Substitutions in a minibinder against a Rieske domain protein

The target is a Rieske 2Fe-2S domain-containing protein from Hyphomicrobiales. Its site combines strands, helical turns and loops, offering both side chains and exposed backbone to a 68-residue minibinder with two helices.

Target sequence: MGIAAAPALAQGDAPNAEVASAPPQEGDYLVRASGDDQITPLTPEDITPNSAPLQAWPADSATQTVRNGSYLNLLVLTRWDPAVLSPEGQEYAAGGVVAQSAICTHEGCEVTGWVAESFWMECPCHLSRFDPRQNGAVMQGPAVRKLPALKLKLEEDKIVVAAAFDGRVGGG

Starting binder: GKSLSDLSPEEQRRQMERFEKNFREMLEHLRKAIEEDPDNETVRENYEQYKREYEEDKRFLKAAFAQQ

In silico complex, binder last:
Amino acid sequence: MGIAAAPALAQGDAPNAEVASAPPQEGDYLVRASGDDQITPLTPEDITPNSAPLQAWPADSATQTVRNGSYLNLLVLTRWDPAVLSPEGQEYAAGGVVAQSAICTHEGCEVTGWVAESFWMECPCHLSRFDPRQNGAVMQGPAVRKLPALKLKLEEDKIVVAAAFDGRVGGG
Amino acid sequence: GKSLSDLSPEEQRRQMERFEKNFREMLEHLRKAIEEDPDNETVRENYEQYKREYEEDKRFLKAAFAQQ
């Protein structure tokens, strides 16, 4: 009786639905939320510095389950020379990369805008603006609470979540 | 949700103070980073960018509140 070859890596099935809906946690890697490759763990070199955010999902390392079962888990990643990050941003960064929630703290819209002249993220619903270099600080209302952020670390080349979100995700 | 201009004068003032604090803290941080590495053109460019945005935001917010 031969040993069957291991199946290809699987993602997202019924037994992992709870994992897919769980918030990001220490040890998660990150994957692109769009495009042709939404499986490969991200490294800092995958993120163009000083540019519009890359949207990403955390993924559970034990099961390789992408945590896209809750919209609240969507992330925006940006990359910087560490010297231009605030002290808090420097504490959170890995390889110059910082991660904040993609969900606006005003009323929960997805933060999809980018103001290239300022390097600020902008929510299209009411035009709140957030500075990724200040770890998601509000630069323009009506939002008043910063975007929650994830501390990151590097394991080999891979970006890995070092702690849960530092605040409640979503509007309100 | 409300836009910034729909807020009471007191809430508008609190938001302006909050935003100004964030600008001042970042400008202070970048100024120190310039002192630590004067040859880092990226830090200097970010400092100048934040100065411009700070002055423009002050003018914009002053004009927006004056339209109340």
């Amino acid at each position: 009786m031969g040993i069957a070859a291991a199946p290809a890596l699987a993602q997202g099935d019924a037994p992992n639905a709870e994992v897919a809906s769980a918030p990001p946690q220490e040890g998660d890697y990150l994957v692109r939320a769009s495009g042709d490759d939404q499986i490969t763990p991200l490294t800092p070199e995958d993120i163009t510095p000083n540019s519009a955010p890359l949207q990403a999902w955390p993924a559970d390392s034990a099961t390789q389950t992408v945590r896209n079962g809750s919209y609240l888990n969507l992330l925006v990643l940006t990359r910087w020379d560490p010297a231009v990050l605030s002290p808090e941003g420097q504490e959170y960064a890995a390889g110059g990369v910082v991660a904040q929630s993609a969900i606006c703290t005003h009323e929960g819209c997805e933060v999809t805008g980018w103001v290239a002249e300022s390097f600020w993220m902008e929510c299209p619903c009411h035009l709140s603006r957030f500075d990724p270099r200040q770890n998601g600080a509000v630069m323009q209302g009506p939002a008043v609470r910063k975007l929650p952020a994830l501390k990151l670390k590097l394991e080999e080349d891979k970006i890995v979540v070092a702690a849960a979100f530092d605040g409640r995700v979503g509007g309100g | 949700g409300k836009s910034l201009s729909d807020l009471s004068p007191e809430e508008q003032r609190r938001q302006m103070e909050r935003f100004e604090k964030n600008f001042r803290e970042m400008l202070e941080h970048l100024r120190k980073a310039i002192e630590e590495d004067p040859d880092n053109e990226t830090v200097r460019e970010n400092y100048e960018q934040y100065k411009r945005e700070y002055e423009e935001d002050k003018r914009f917010l002053k004009a927006a509140f004056a339209q109340q």

Every structure here is predicted, and every verdict on binding is computed from those structures rather than measured. Each trial alters the template, meaning the best binder so far.

1. Does D57→T hurt or help predicted binding? It helps, and the variant becomes the template. On the binder's second helix, aspartate only grazes target M139, and threonine only grazes target W120 and M139. Removing a charge beside these hydrophobic side chains may be favorable. The gain could also be indirect: binder L4 now rests on target G141, binder Q15 hydrogen-bonds to the backbone of target A143, and binder F60 meets target Q140.

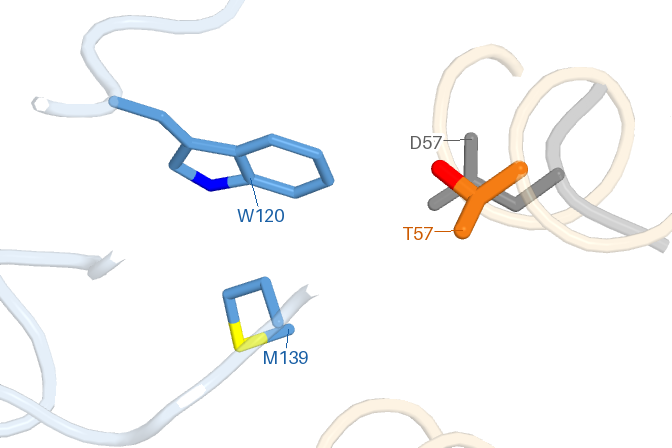
D57→T beside target W120 and M139, with the old side chain gray, the new one orange and target residues blue. Throughout, dashed lines are the polar contacts of just the one model drawn; the text goes by what most predictions agree on, which may be fewer bonds.

2. Where does Q15→Y stand against the template? Far behind in predicted binding. On the first helix, tyrosine lies against target Q140 and G141 and bonds to the G141 backbone, but glutamine's bond to target A143 is gone. Binder Q49 also loses its bond to the backbone of target E117. The bulky ring probably fits this loop less well than a slender amide.

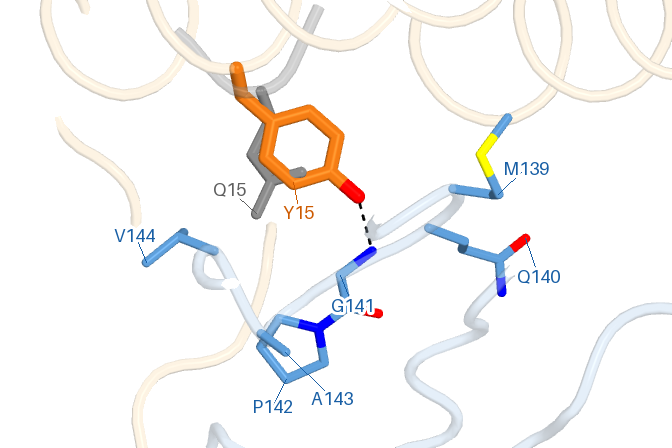
Q15→Y beside target residues M139 through V144.

3. Is L4→V predicted to make a better binder? No, a worse one. Leucine reaches target G141 from the binder's N-terminal loop, while valine, perhaps too short, finds no lasting contact. Binder F60 also leaves target Q140, and new packing of binder F19 against target V138, M139 and Q140 does not compensate.

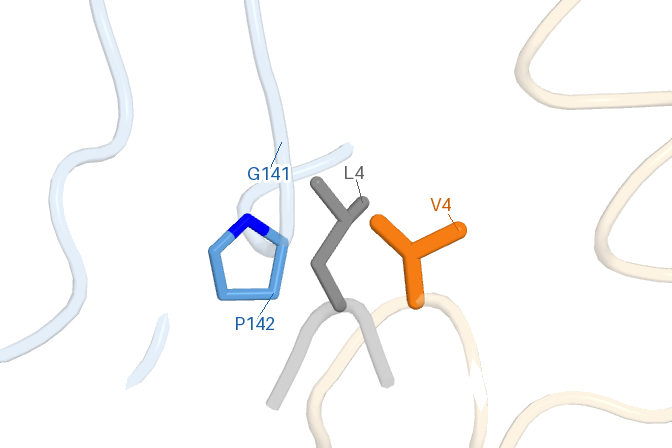
L4→V beside target G141 and P142.

4. Does S3→G help or hurt? Neither: predicted binding is about the same, and the template stays. This loop serine brushes target P142, and glycine brushes target H126 and P142, so the hydroxyl seems to contribute little.

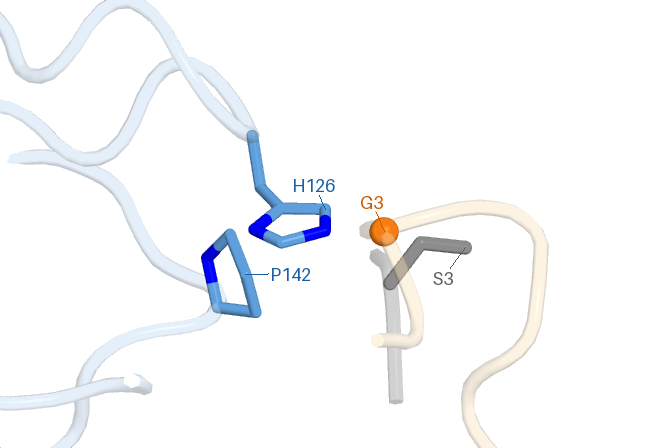
S3→G beside target H126 and P142.

5. Where would you place T42→V/Y50→P relative to the template? Behind it, by prediction. Both sit on the second helix, where position 42 hardly reaches the target either way. Tyrosine bonds to target D131 and lies against R133, whereas proline meets target S118 instead and may distort the helix. Contacts shift elsewhere too, with binder M26, V43 and Q49 losing packing. Proline is the likelier culprit, but the pair cannot establish that.

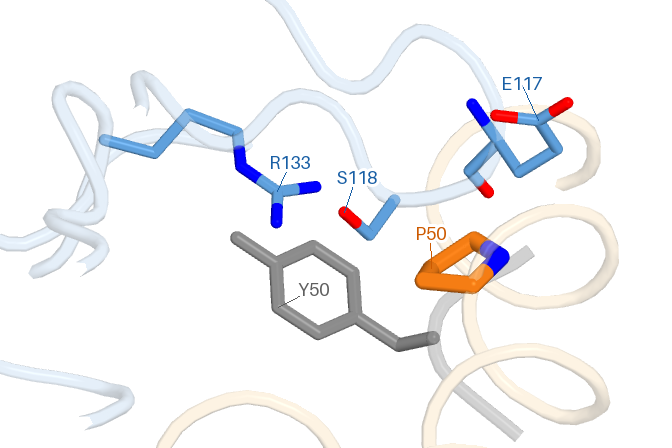
Y50→P near target E117, S118 and R133, with the old binder laid onto the new pose.

6. Should we expect V43→A to bind better? No, it is predicted worse. Valine on the second helix sits against target A83, while alanine merely skims target V84. Losing two methyl groups probably leaves this small hydrophobic patch poorly covered.

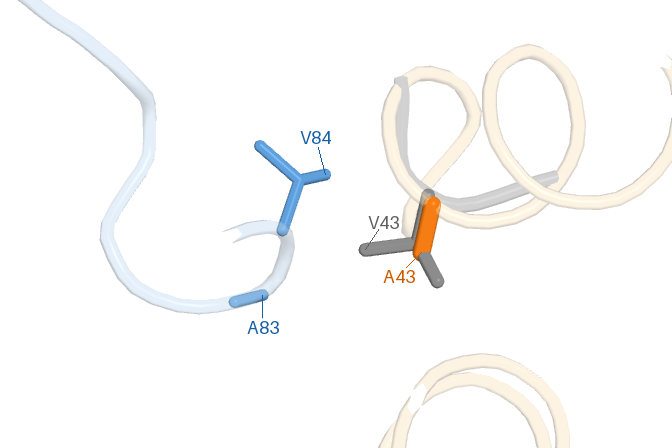
V43→A beside target A83 and V84.

7. Would you say Q15→L hurts or helps? It hurts predicted binding greatly. Leucine is close to glutamine in size but cannot make its hydrogen bond to the backbone of target A143. The variant cannot be placed reliably on the target, so its contacts are unknown. Together with the tyrosine result, this suggests that both shape and polarity matter here.

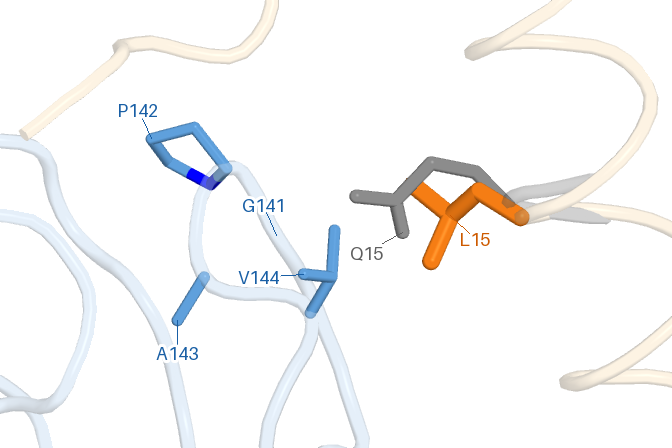
Q15→L near target G141 through V144, with the variant laid onto the earlier design's pose.

8. How does R18→M/F60→Y compare with the template? It is ahead in predicted binding, and both substitutions are carried forward. On the first helix, arginine packs against target V144, while methionine reaches both V138 and V144, a plausible match of flexible, nonpolar side chain to two valines. On the second helix, tyrosine keeps phenylalanine's contact with target Q140. Neither substitution can be credited alone.

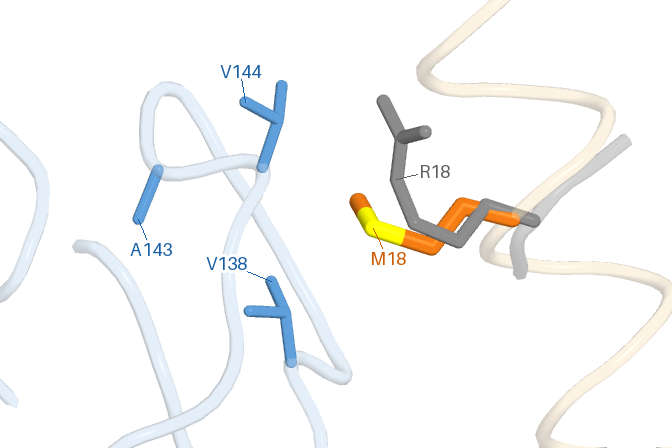
R18→M beside target V138, A143 and V144.

9. Is the Q49→H variant predicted to be the better binder? No, it comes out worse. Histidine on the second helix keeps the bond to the backbone of target E117 and the contact with S118. However, it trades packing on target F119 for E117 and loses the hydrogen bond to target R133. Glutamine's amide, donating and accepting at once, seems the better bridge.

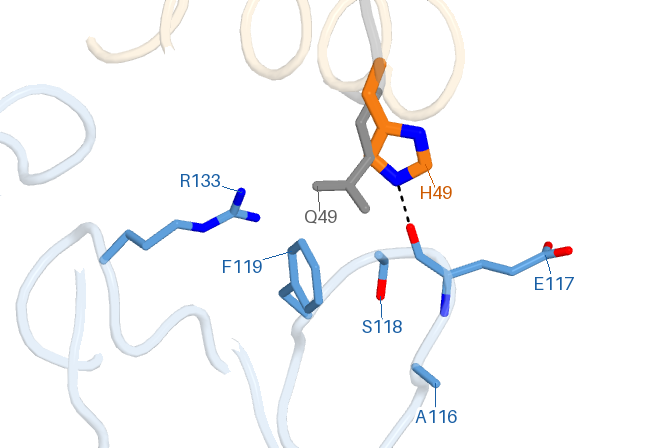
Q49→H beside target A116 through F119 and R133.

10. Does L4→F strengthen or weaken predicted binding? It weakens it. Leucine now lies on target G141 and P142, but phenylalanine holds no stable contact. Binder Q15 loses its bonds to the backbone of target G141 and A143, and binder Y60 leaves target Q140, although binder F19 gains packing. Leucine's particular shape may help seat this whole region.

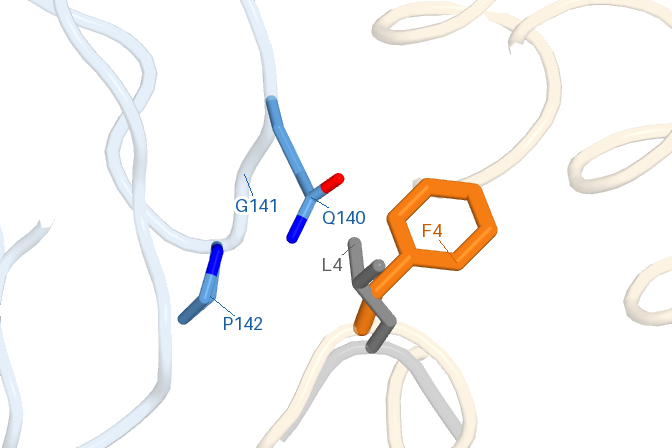
L4→F beside target Q140, G141 and P142.

11. Where does N22→R/Y60→H fall? Far behind the template in predicted binding. On the first helix, arginine keeps asparagine's bond to the backbone of target V138 and its contact with M139, and adds target A137. Histidine scarcely reaches target Q140, where tyrosine packed, and binder L4 and Q15 each lose an interaction with target P142. Crowding at position 22, lost packing at 60, or both could be responsible.

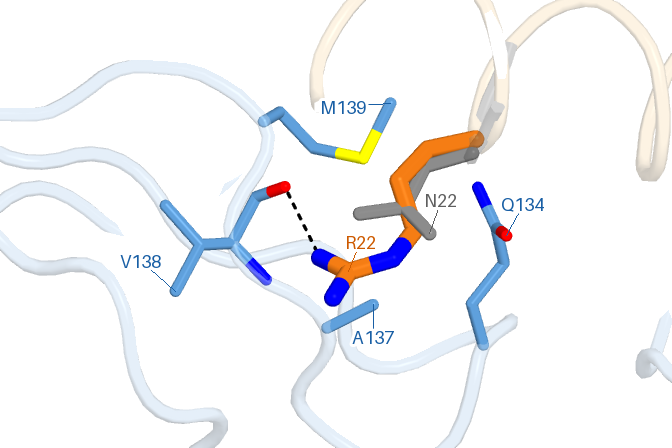
N22→R beside target Q134, A137, V138 and M139.

12. Is H29→L expected to improve binding? No, the prediction is worse. Both side chains reach from the first helix to target S86 and P87, but only histidine hydrogen-bonds to the backbone of target L85. With the packing preserved, that missing bond is the likely cost.

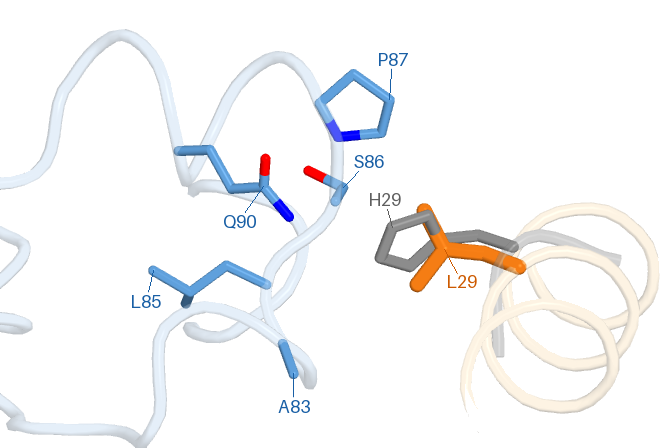
H29→L beside target L85, S86 and P87.

13. Does A33→F/N40→Q help or hurt? It hurts predicted binding badly. Phenylalanine on the first helix settles against target A83, which alanine only brushed, and binder Y50 gains packing on target D131. In the loop between the helices, however, glutamine loses asparagine's hydrogen bond to target D81. The lost bond or the added bulk may be to blame, and this trial cannot separate them.

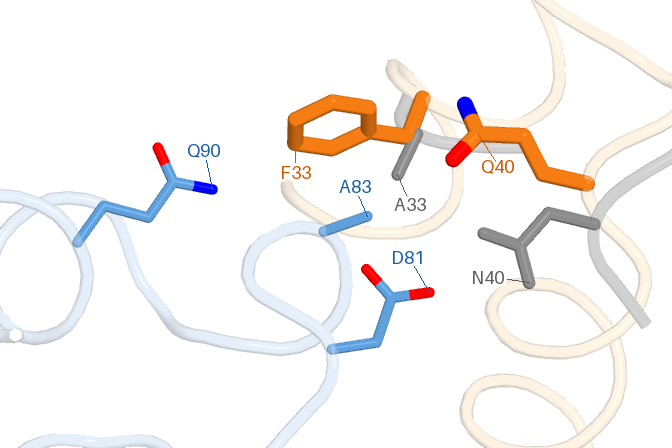
A33→F/N40→Q beside target D81, A83 and Q90.

14. Can you tell where L4→P stands against the template? Far behind, as modelled. Proline gives up leucine's hold on target G141 and P142. Again binder Q15 loses its bonds to target G141 and A143, and binder Y60 leaves target Q140. Proline lacks leucine's reach, and its rigid backbone may also redirect the loop.

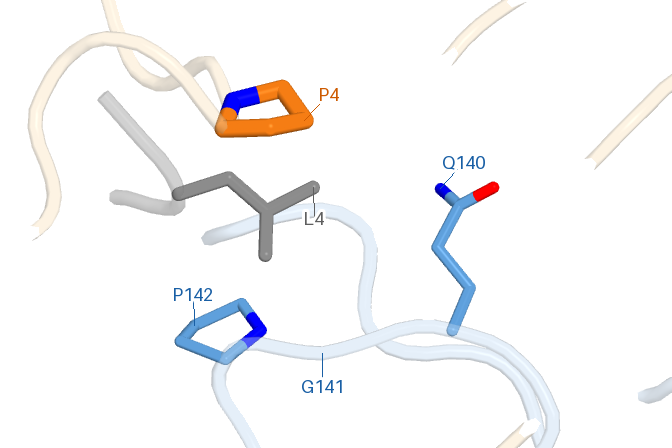
L4→P beside target Q140, G141 and P142.

15. Is Y60→R predicted to bind better? No, comparably, so the template keeps tyrosine. Arginine replaces packing against target Q140 with a hydrogen bond to it, but brings a positive charge close to target R129. The new bond may roughly offset the repulsion and lost packing.

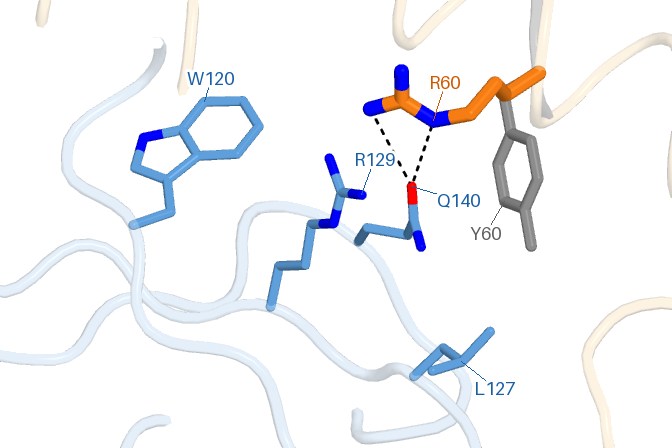
Y60→R beside target W120, L127, R129 and Q140.

16. Does F19→V hurt or help predicted binding? It helps, and the substitution is kept. Phenylalanine on the first helix only skims target M139 in the template, whereas valine packs against it. Binder Y50 gains packing on target W120 and D131, and binder E53 gains a hydrogen bond to target S118. The smaller side chain may let both helices settle more snugly.

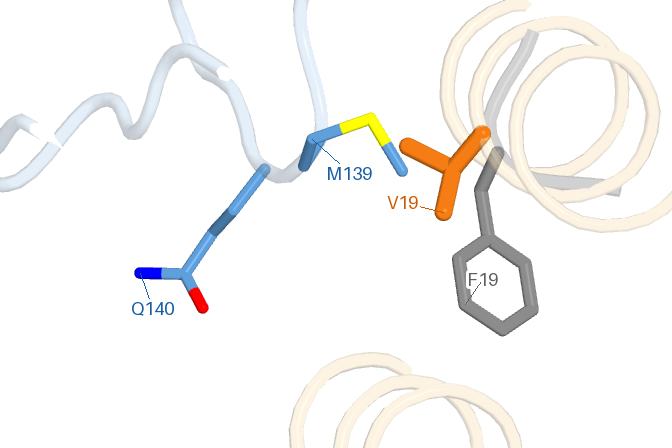
F19→V beside target M139 and Q140.

The best design overall carries R18→M/F19→V/D57→T/F60→Y. It is predicted to bind far better than the starting binder, with a confidently modelled interface.

Final binder: GKSLSDLSPEEQRRQMEMVEKNFREMLEHLRKAIEEDPDNETVRENYEQYKREYEETKRYLKAAFAQQ

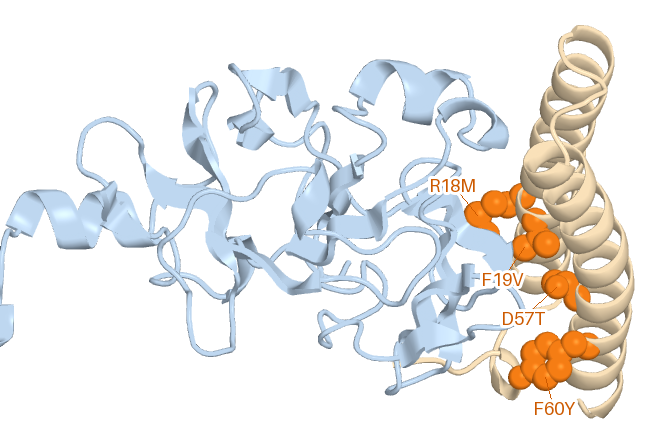
The final complex, with the target pale blue, the binder pale orange and the side chains that differ from the start as orange spheres.

So what does this target want from a binder? Along the target's V138 to V144 stretch, the predictions favor leucine at binder position 4 for packing, glutamine at 15 for bonds to the backbone, and a compact valine at 19 against target M139. They favor neutral threonine over aspartate at 57, and methionine at 18 with tyrosine at 60 as a pair, though 60 also tolerates arginine.

Elsewhere they favor valine at 43 against target A83, and side chains that both pack and hydrogen-bond: histidine at 29 for the target's L85 backbone, glutamine at 49 between target E117 and R133, and probably tyrosine at 50. Binder F23, M26, N46 and E53 also form part of the modelled interface, but were never varied.

The predictions argue against replacing these polar side chains with ones that drop their bonds, shrinking V43, or putting valine, phenylalanine or proline at position 4. Proline in the second helix and larger residues at 22, 33 and 40 are also suspect, although each was tried only as part of a pair.